A binder at this site on the GspG C-terminal domain-containing type II secretion protein of Pseudoalteromonas luteoviolacea faces a mixed surface of helix, strand and loop. Nonpolar side chains lie among charged ones, and covering the former risks cutting the latter off from water. The binder examined here was a 122-residue nanobody. All structures and binding effects were predicted by computation, and none was measured in the laboratory.

Target sequence: MITSLFGNQTDKDVSRVLKIAEALAIYHTKPSNNLADLNALKTLTELHPELLNTVPLDKWGSPFEYRYLTHSPLTFMIYSSGSIRQNNTFTFYLFREENNRFIMAKVES

Starting nanobody: QVQLVESGGGLVQAGGSLRLSCAASGRTSDIAAMAWFRRAPGKEREFVAAIFWESPTTYYTDSVKGRFTISRDHAKNTVSLQMNSLRPEDTAVYYCAALIGLGSDGELYWSWGQGTRVTVSA

Co-folded model of the target and the binder:
């Protein structure tokens, strides 16, 4: 089994990123909630703790970060600040909205 | 995939109550959350309430908070919406929805039921 999508056997960071993405997907359902205006995941936890209670930590114990990228198509990324600090690599999870779906890709550079 | 079947819609007088139910079947292991949306005549579909599947946390649109309660039954793979103190502006087709987490497709998306009509008369 080689896919990260079969639960926590392959990548616990993916499950934590998914929790963030699920909260953002629900947040996005209300027209007054603009993803472009959300500057940080901490703000989401303060405004809507029911959607995201705390900012999940990456495997190095650092909080994940959020960055809005484009409007058309809607894209954003969730990235590991610990990967930069502890491994000198940029690991991020790119989300793109297409046909009311968020498509995720993990990227390392 | 996931199939969703709503029930419990109908005609009710203002101030009354109604309970909607939604049964999920198929690949239900991928469900991250269940939700209700509604579409009033001439309007776009709007979010009503959500409940996370593995956590008992709920989220409501402001206009229904305190009046509507979403709940889930893991054994039956069902979600319910108890609607109290109904108002004419709650008149809409109510859609059950499941937020499908990342499966082998790498996609996060809503799967939809066909809807159940709720009419609240003055």
């Amino acid at each position: 089994m080689i896919t990260s999508l079969f639960g926590n056997q392959t990548d616990k960071d993916v499950s934590r990123v998914l929790k963030i993405a699920e909260a953002l997907a629900i947040y996005h359902t209300k027209p007054s909630n603009n993803l472009a205006d959300l500057n940080a995941l901490k703000t989401l936890t303060e405004l809507h703790p029911e959607l995201l209670n705390t900012v999940p930590l990456d495997k190095w114990g650092s909080p994940f970060e959020y960055r809005y990228l484009t409007h058309s198509p809607l894209t954003f990324m969730i990235y590991s600040s610990g990967s930069i600090r502890q491994n000198n690599t940029f690991t991020f999870y790119l989300f793109r909205e297409e046909n009311n779906r968020f498509i995720m890709a993990k990227v390392e550079s | 995939q996931v199939q969703l079947v709503e029930s419990g819609g109908g005609l009710v007088q203002a101030g009354g109550s109604l309970r909607l139910s939604c049964a999920a079947s198929g690949r239900t292991s991928d469900i991250a959350a269940m939700a209700w949306f509604r579409r009033a005549p001439g309007k776009e579909r709007e979010f009503v309430a959500a409940i996370f599947w593995e956590s008992p946390t709920t989220y409501y649109t402001d206009s229904v908070k305190g009046r509507f309660t979403i709940s889930r039954d893991h054994a039956k793979n069902t979600v319910s919406l108890q609607m109290n103190s109904l108002r004419p502006e709650d008149t809409a087709v109510y859609y059950c929805a499941a937020l499908i987490g990342l499966g082998s497709d790498g996609e996060l998306y809503w799967s939809w039921g066909q809807g159940t009509r709720v009419t609240v008369s003055a």

Numbering runs sequentially along each chain, without an antibody scheme. Each variant was made from the parent, the best design up to that point, and compared with it. All changes were in the nanobody's binding loops, CDR1 to CDR3.

## Variant 1: F52→D and G101→Y

F52 in CDR2 lay against target I26 and L51, while G101 in CDR3 only grazed target E22. Following F52→D and G101→Y, the nanobody was predicted to bind far more weakly. No reliable complex emerged. Placing a carboxylate against nonpolar side chains may have been costly, but the effects of the two changes could not be separated.

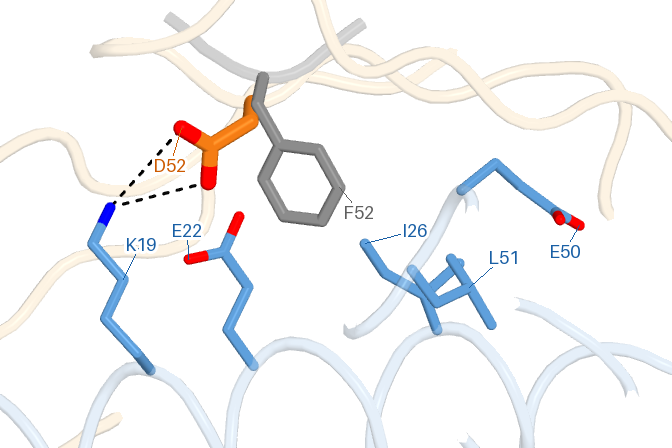
F52→D near target I26 and L51, with the old side chain gray, the new one orange and target residues blue. Dashes in these pictures mark polar contacts in a single prediction; some don't hold up in repeat predictions, and the text doesn't count them.

## Variant 2: Y59→N and L99→S

Y59 in CDR2 contacted target I26, K30, H48, E50 and L51, and L99 in CDR3 touched target E22 and A25. With Y59→N and L99→S, the nanobody was expected to bind much less tightly. Its placement was uncertain. Both new residues are small and polar, so either could have left nonpolar surface uncovered.

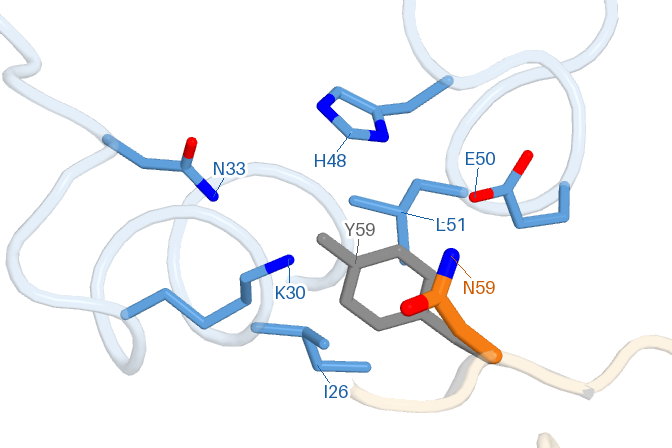
Y59→N, overlaid on the parent's pose, among target I26, K30, H48, E50 and L51.

## Variant 3: L108→I

L108 in CDR3 rested on target A21, E22 and F102 and shared a backbone hydrogen bond with F102. The computed effect of L108→I on binding was unfavorable. The new contacts could not be assigned with confidence. Isoleucine branches closer to the backbone than leucine, which may have fitted poorly in this version of the loop.

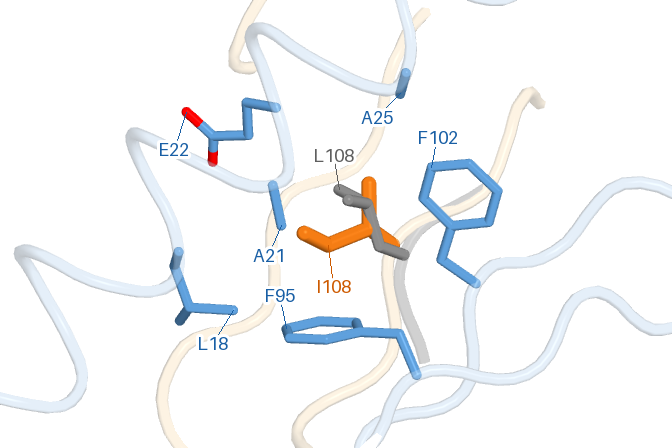
L108→I beside target L18, A21, E22 and F102.

## Variant 4: L108→V

Valine replaced the same leucine, which lay against target A21, E22 and F102. Once L108→V was introduced, the modelled interaction weakened greatly. There was no dependable structure to inspect, but valine branches like isoleucine and is shorter, so it may have filled the space between helix and strand less well.

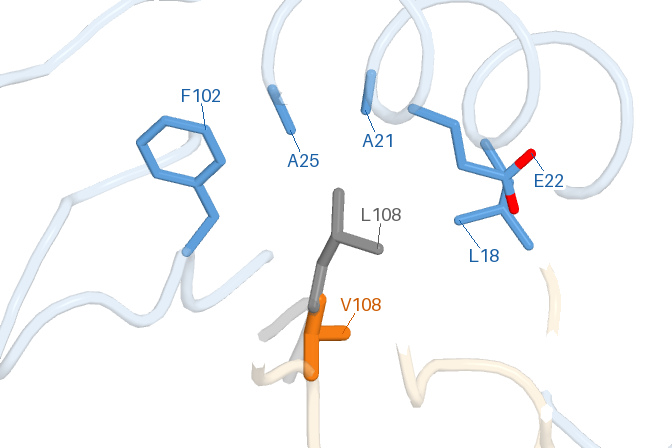
L108→V, superposed on the parent's pose, near target A21, E22 and F102.

## Variant 5: Y59→R

Arginine replaced the tyrosine that spanned target I26, K30, H48, E50 and L51. Following Y59→R, predicted binding was far weaker. The nanobody could not be placed reliably. Although arginine could in principle pair with target E50, it lacks the aromatic ring and might be repelled by target K30.

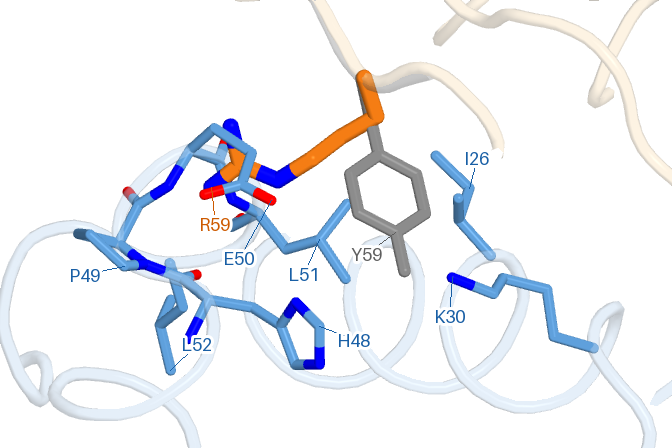
Y59→R, laid onto the parent's pose, near target I26, K30, H48, E50 and L51.

## Variant 6: Y59→M

Methionine took the place of Y59 between target I26 and the loop carrying target H48, E50 and L51. After Y59→M, the nanobody was expected to hold the target much less tightly. No clear binding mode was obtained. A flexible nonpolar chain apparently could not substitute for tyrosine's flat ring and hydroxyl.

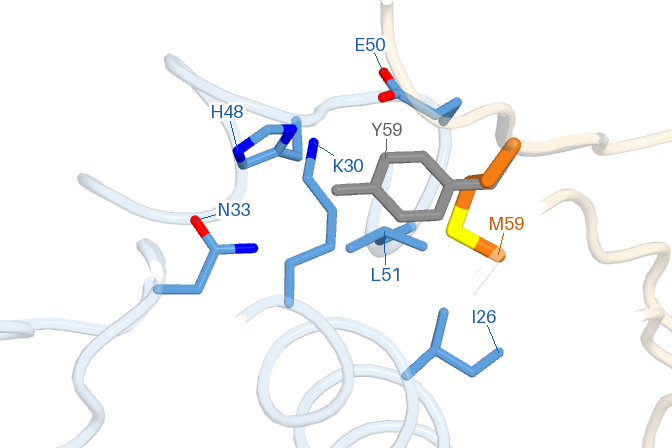
Y59→M in the parent's pose, with target I26, K30, N33, H48, E50 and L51.

## Variant 7: S104→A

S104 in CDR3 had no persistent contact with the target. The predicted effect of S104→A on binding was essentially null, and the change was not kept. Alanine also made no lasting contact, suggesting that the hydroxyl mattered little. Elsewhere, nanobody A50 came against target I26 without evident benefit.

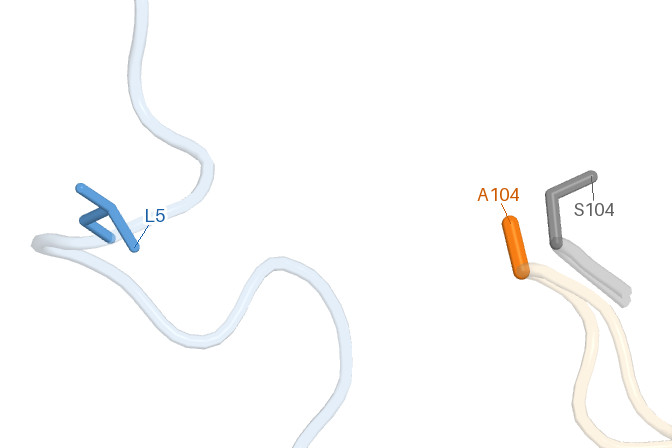
S104→A with target L5.

## Variant 8: L99→K

Lysine replaced the leucine that covered target E22 and A25. Once L99→K was introduced, the computed interaction weakened sharply. The resulting geometry was uncertain. Any attraction to target E22 may have been outweighed by the cost of burying a charge beside target A25.

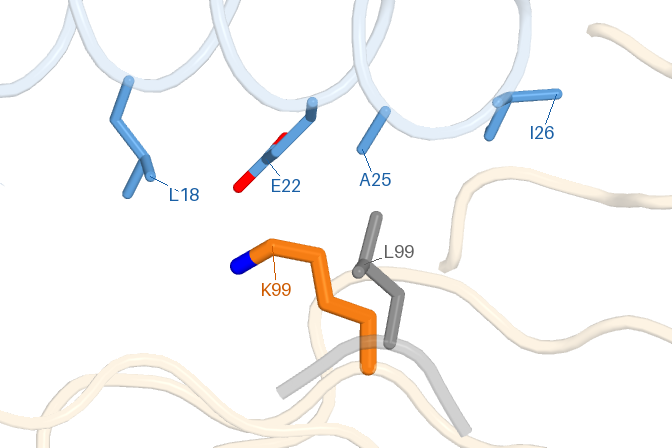
L99→K, overlaid on the parent's pose, facing target L18, E22, A25 and I26.

## Variant 9: G103→E

G103 in CDR3 made no consistent target contact. Following G103→E, the nanobody was predicted to bind far more strongly, and this variant replaced the starting design as the parent. The glutamate lay along target V14, S15 and L18 and hydrogen-bonded to the S15 backbone. In CDR2, T57 gained a hydrogen bond to the backbone of target E50.

The benefit probably came from extending the interface along the helix, with glutamate's methylene groups meeting nonpolar surface. Removing a glycine may also have made the loop less flexible.

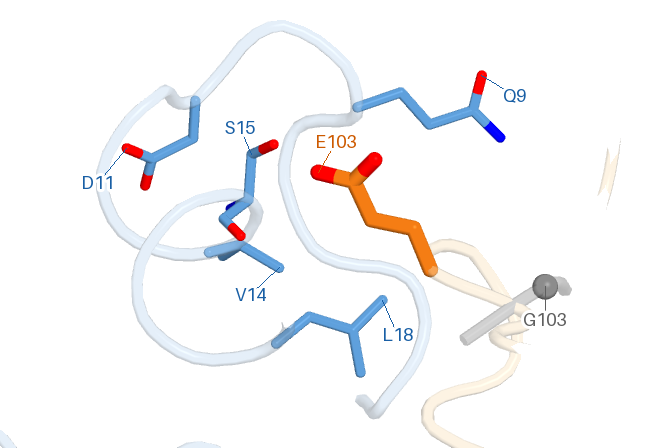
G103→E near target V14, S15 and L18, with the earlier nanobody laid onto the new pose.

## Variant 10: Y59→T

In the new parent, Y59 touched target I26, K30, H48, E50 and L51 and hydrogen-bonded to target K30 and N33. With Y59→T, much looser binding was expected. Threonine reached only target E50 and L51, and nanobody T57 exchanged its hydrogen bond to E50 for simple packing. The short side chain seemed unable to span the patch that tyrosine had covered.

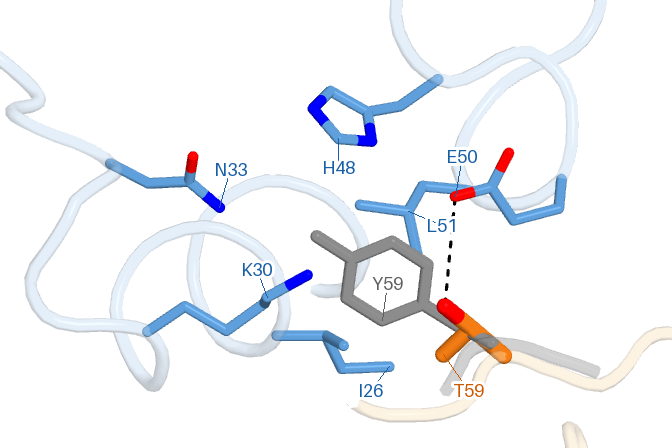
Y59→T among target I26, K30, N33, H48, E50 and L51.

## Variant 11: A50→F

A50 in CDR2 sat against target I26 in this parent. The modelled effect of A50→F on binding was strongly unfavorable. No trustworthy arrangement was found. A phenyl ring probably crowded a region where nanobody F52, Y59 and W110 already converged on target I26.

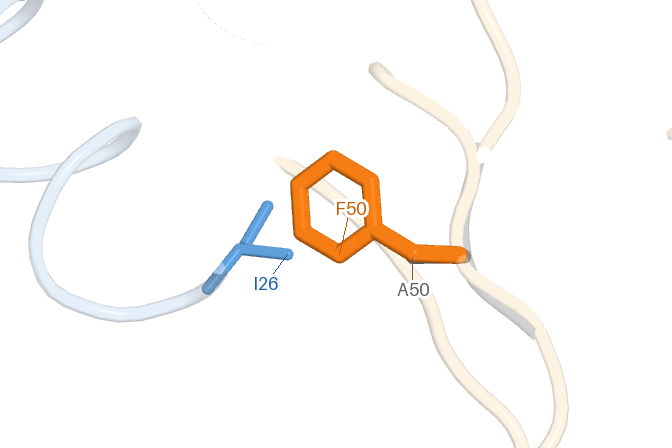
A50→F, superposed on the parent's pose, next to target I26.

## Variant 12: T58→Y

T58 in CDR2 made only glancing contact with target E50. Once T58→Y was introduced, the predicted interaction became far weaker. The complex was poorly defined, and the threonine's marginal contact did not explain so large a loss.

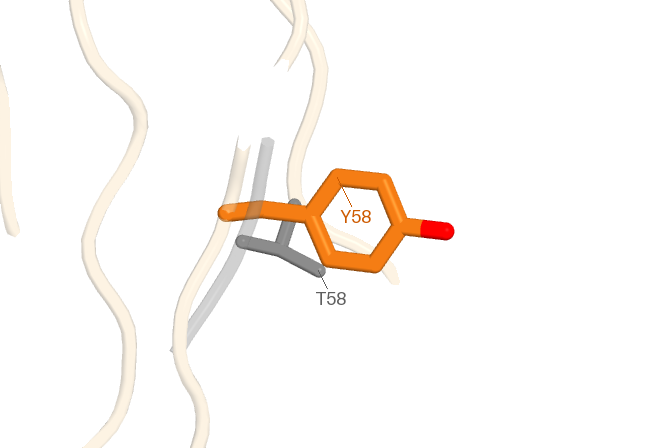
T58→Y, with no target residue near enough to be drawn.

## Variant 13: A32→R

A32 in CDR1 touched target E22. Following A32→R, the nanobody was predicted to bind more weakly. Arginine kept that contact and added a salt bridge to E22. However, nanobody E103 lost its packing and hydrogen bond with target S15, and nanobody L99 lost a contact with target I26. Accommodating the long side chain may have shifted CDR3, costing more than the ion pair returned.

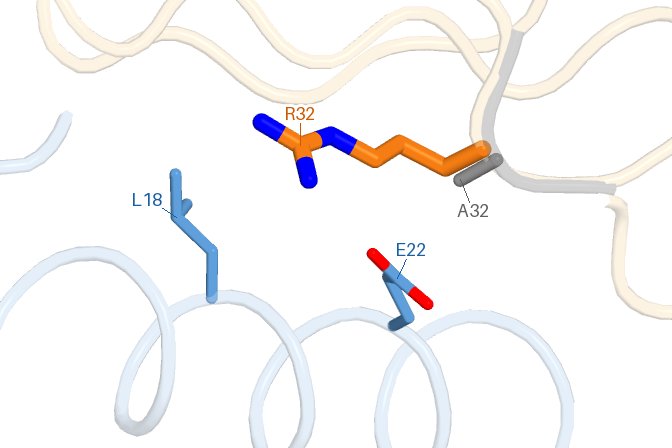
A32→R beside target L18 and E22.

## Variant 14: W110→L

W110 in CDR3 covered target I26 and T29. After W110→L, the nanobody was expected to bind far less tightly. Its position on the target was unresolved. Leucine is also nonpolar, but probably could not match the broad face that the indole ring presented to the helix.

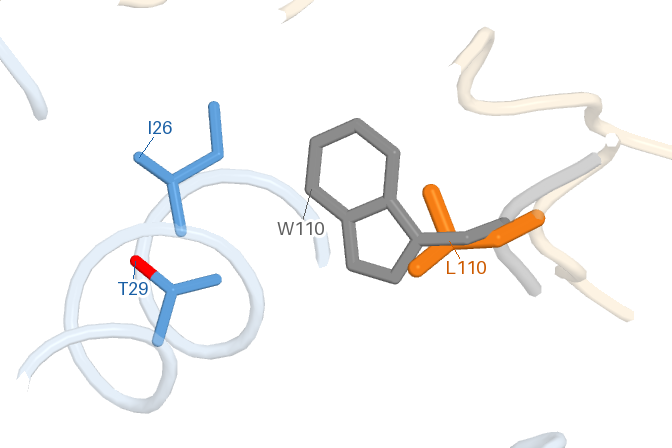
W110→L, laid onto the parent's pose, by target I26 and T29.

## Variant 15: Y109→L

Y109 in CDR3 leaned on target R101. The computed effect of Y109→L on binding was highly unfavorable. The model gave no reliable contacts for the leucine. An aromatic ring can interact favorably with arginine's positive charge, and an aliphatic replacement may have forfeited that attraction.

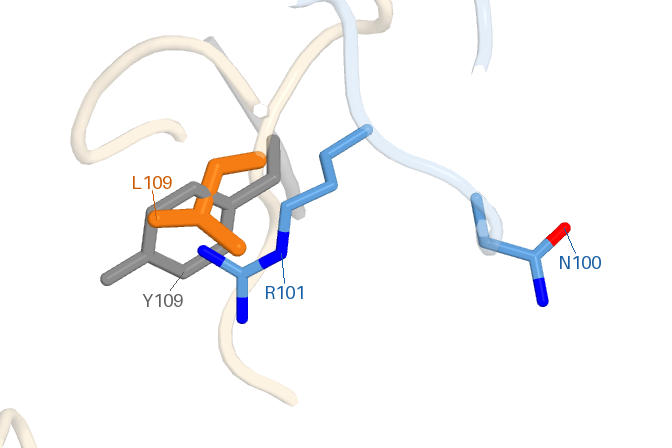
Y109→L in the parent's pose, near target N100 and R101.

## Variant 16: L99→I and G106→R

L99 contacted target E22, A25 and I26, while G106, also in CDR3, shared a backbone hydrogen bond with target M104. Once L99→I and G106→R were introduced, the modelled interaction weakened greatly. No convincing complex resulted. Arginine may have obstructed the pairing with the target strand, or isoleucine may have fitted the helix poorly, but neither change was tested alone.

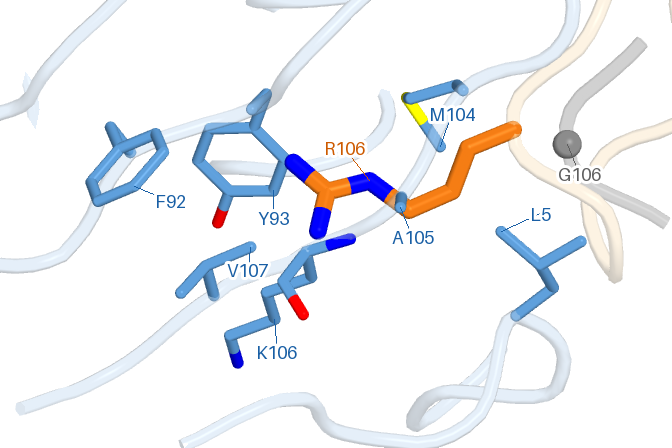
G106→R, overlaid on the parent's pose, near target F92, Y93, M104 and K106.

## Variant 17: T57→S

T57 in CDR2 hydrogen-bonded to the backbone of target E50. Following T57→S, the nanobody was predicted to bind more strongly, and the change joined G103→E in the parent. Serine rested against target E50 without that bond. Losing the methyl group may have eased the fit against the target loop, although the contacts alone did not account for the gain.

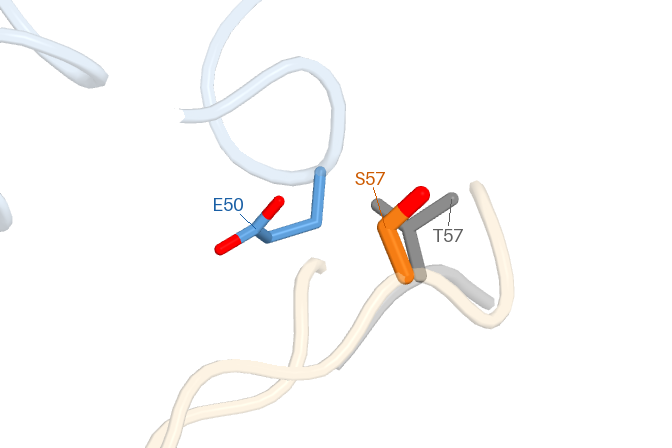
T57→S next to target E50.

## Variant 18: Y59→R

In the updated parent, Y59 still met target I26, K30, H48, E50 and L51, with a hydrogen bond to target N33. With Y59→R, the nanobody was expected to bind much less tightly. It adopted a different pose, in which arginine formed a salt bridge with target E65, hydrogen-bonded to target Y79 and touched target I84 and F90. The move suggested that tyrosine had helped anchor the original pose.

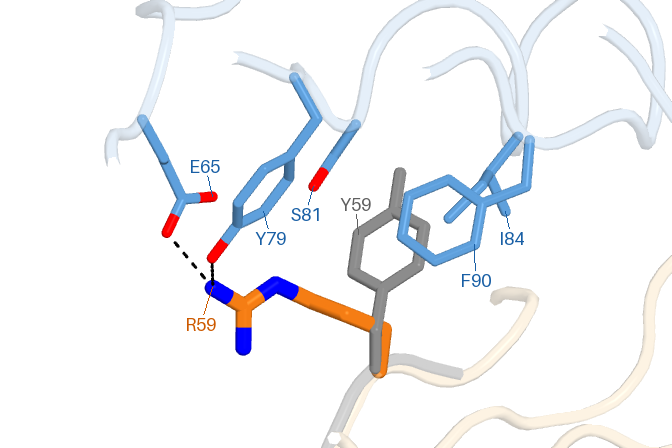
Y59→R near target E65, Y79, I84 and F90, with the parent laid onto the new pose.

## Variant 19: G101→T and L108→I

G101 had no stable target contact in this parent, while L108 lay on target A21, E22 and F102. The predicted effect of G101→T with L108→I on binding was favorable, and both changes were kept. Threonine touched target L18 and hydrogen-bonded to target E22. Isoleucine retained target A21, E22 and the backbone bond to F102, but traded packing on F102 for L18. Elsewhere, nanobody A50 and E107 lost contact with target I26 and I103, respectively, and nanobody D62 lost a salt bridge to target K30.

Threonine's methyl and hydroxyl plausibly suited the neighboring leucine and glutamate. L108→I alone had been unfavorable in variant 3, but in a different parent, so the gain could not be assigned to either change.

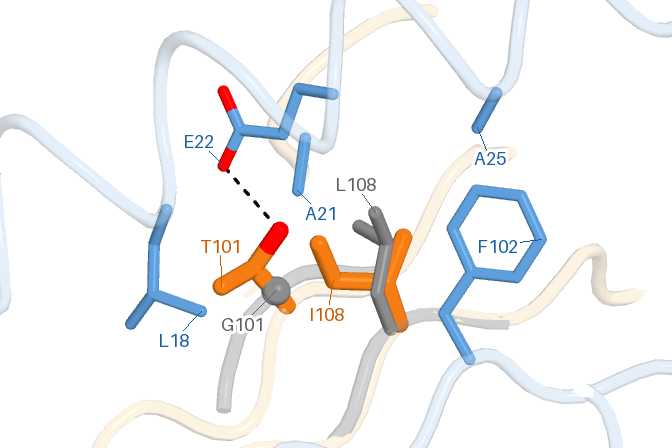
L108→I and G101→T near target L18, A21, E22 and F102.

## The best design and the preferences of the site

Variant 19 was the best design overall. It carried T57→S, G101→T, G103→E and L108→I, had a confidently modelled interface, and was predicted to bind far better than the starting nanobody.

Final sequence: QVQLVESGGGLVQAGGSLRLSCAASGRTSDIAAMAWFRRAPGKEREFVAAIFWESPSTYYTDSVKGRFTISRDHAKNTVSLQMNSLRPEDTAVYYCAALITLESDGEIYWSWGQGTRVTVSA

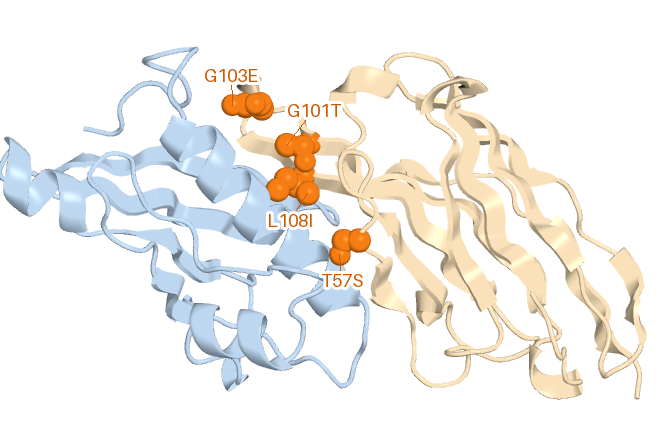
The final complex, with the target pale blue, the nanobody pale orange and side chains that differ from the start as orange spheres.

The predictions favored an aromatic and nonpolar core over target A25, I26, T29 and L51, supplied by nanobody F37, F47, F52, Y59, L99 and W110. Support was strongest for tyrosine at position 59, where every replacement fared far worse. Single changes also supported tryptophan over leucine at 110 and leucine over lysine at 99. Along the target strand, the favored design paired the backbones of nanobody G106 and I108 with target M104 and F102, and met target R101 with acidic E107 and aromatic Y109.

At the rim, the predictions favored glutamate at nanobody position 103 against target S15 and L18, serine at 57 beside target E50, and threonine at 101 combined with isoleucine at 108 over target L18 and E22. They argued against valine at 108, against giving up the rings at 59, 109 or 110, and against the bulky replacements tried at 32, 50 and 58, even when one added a salt bridge.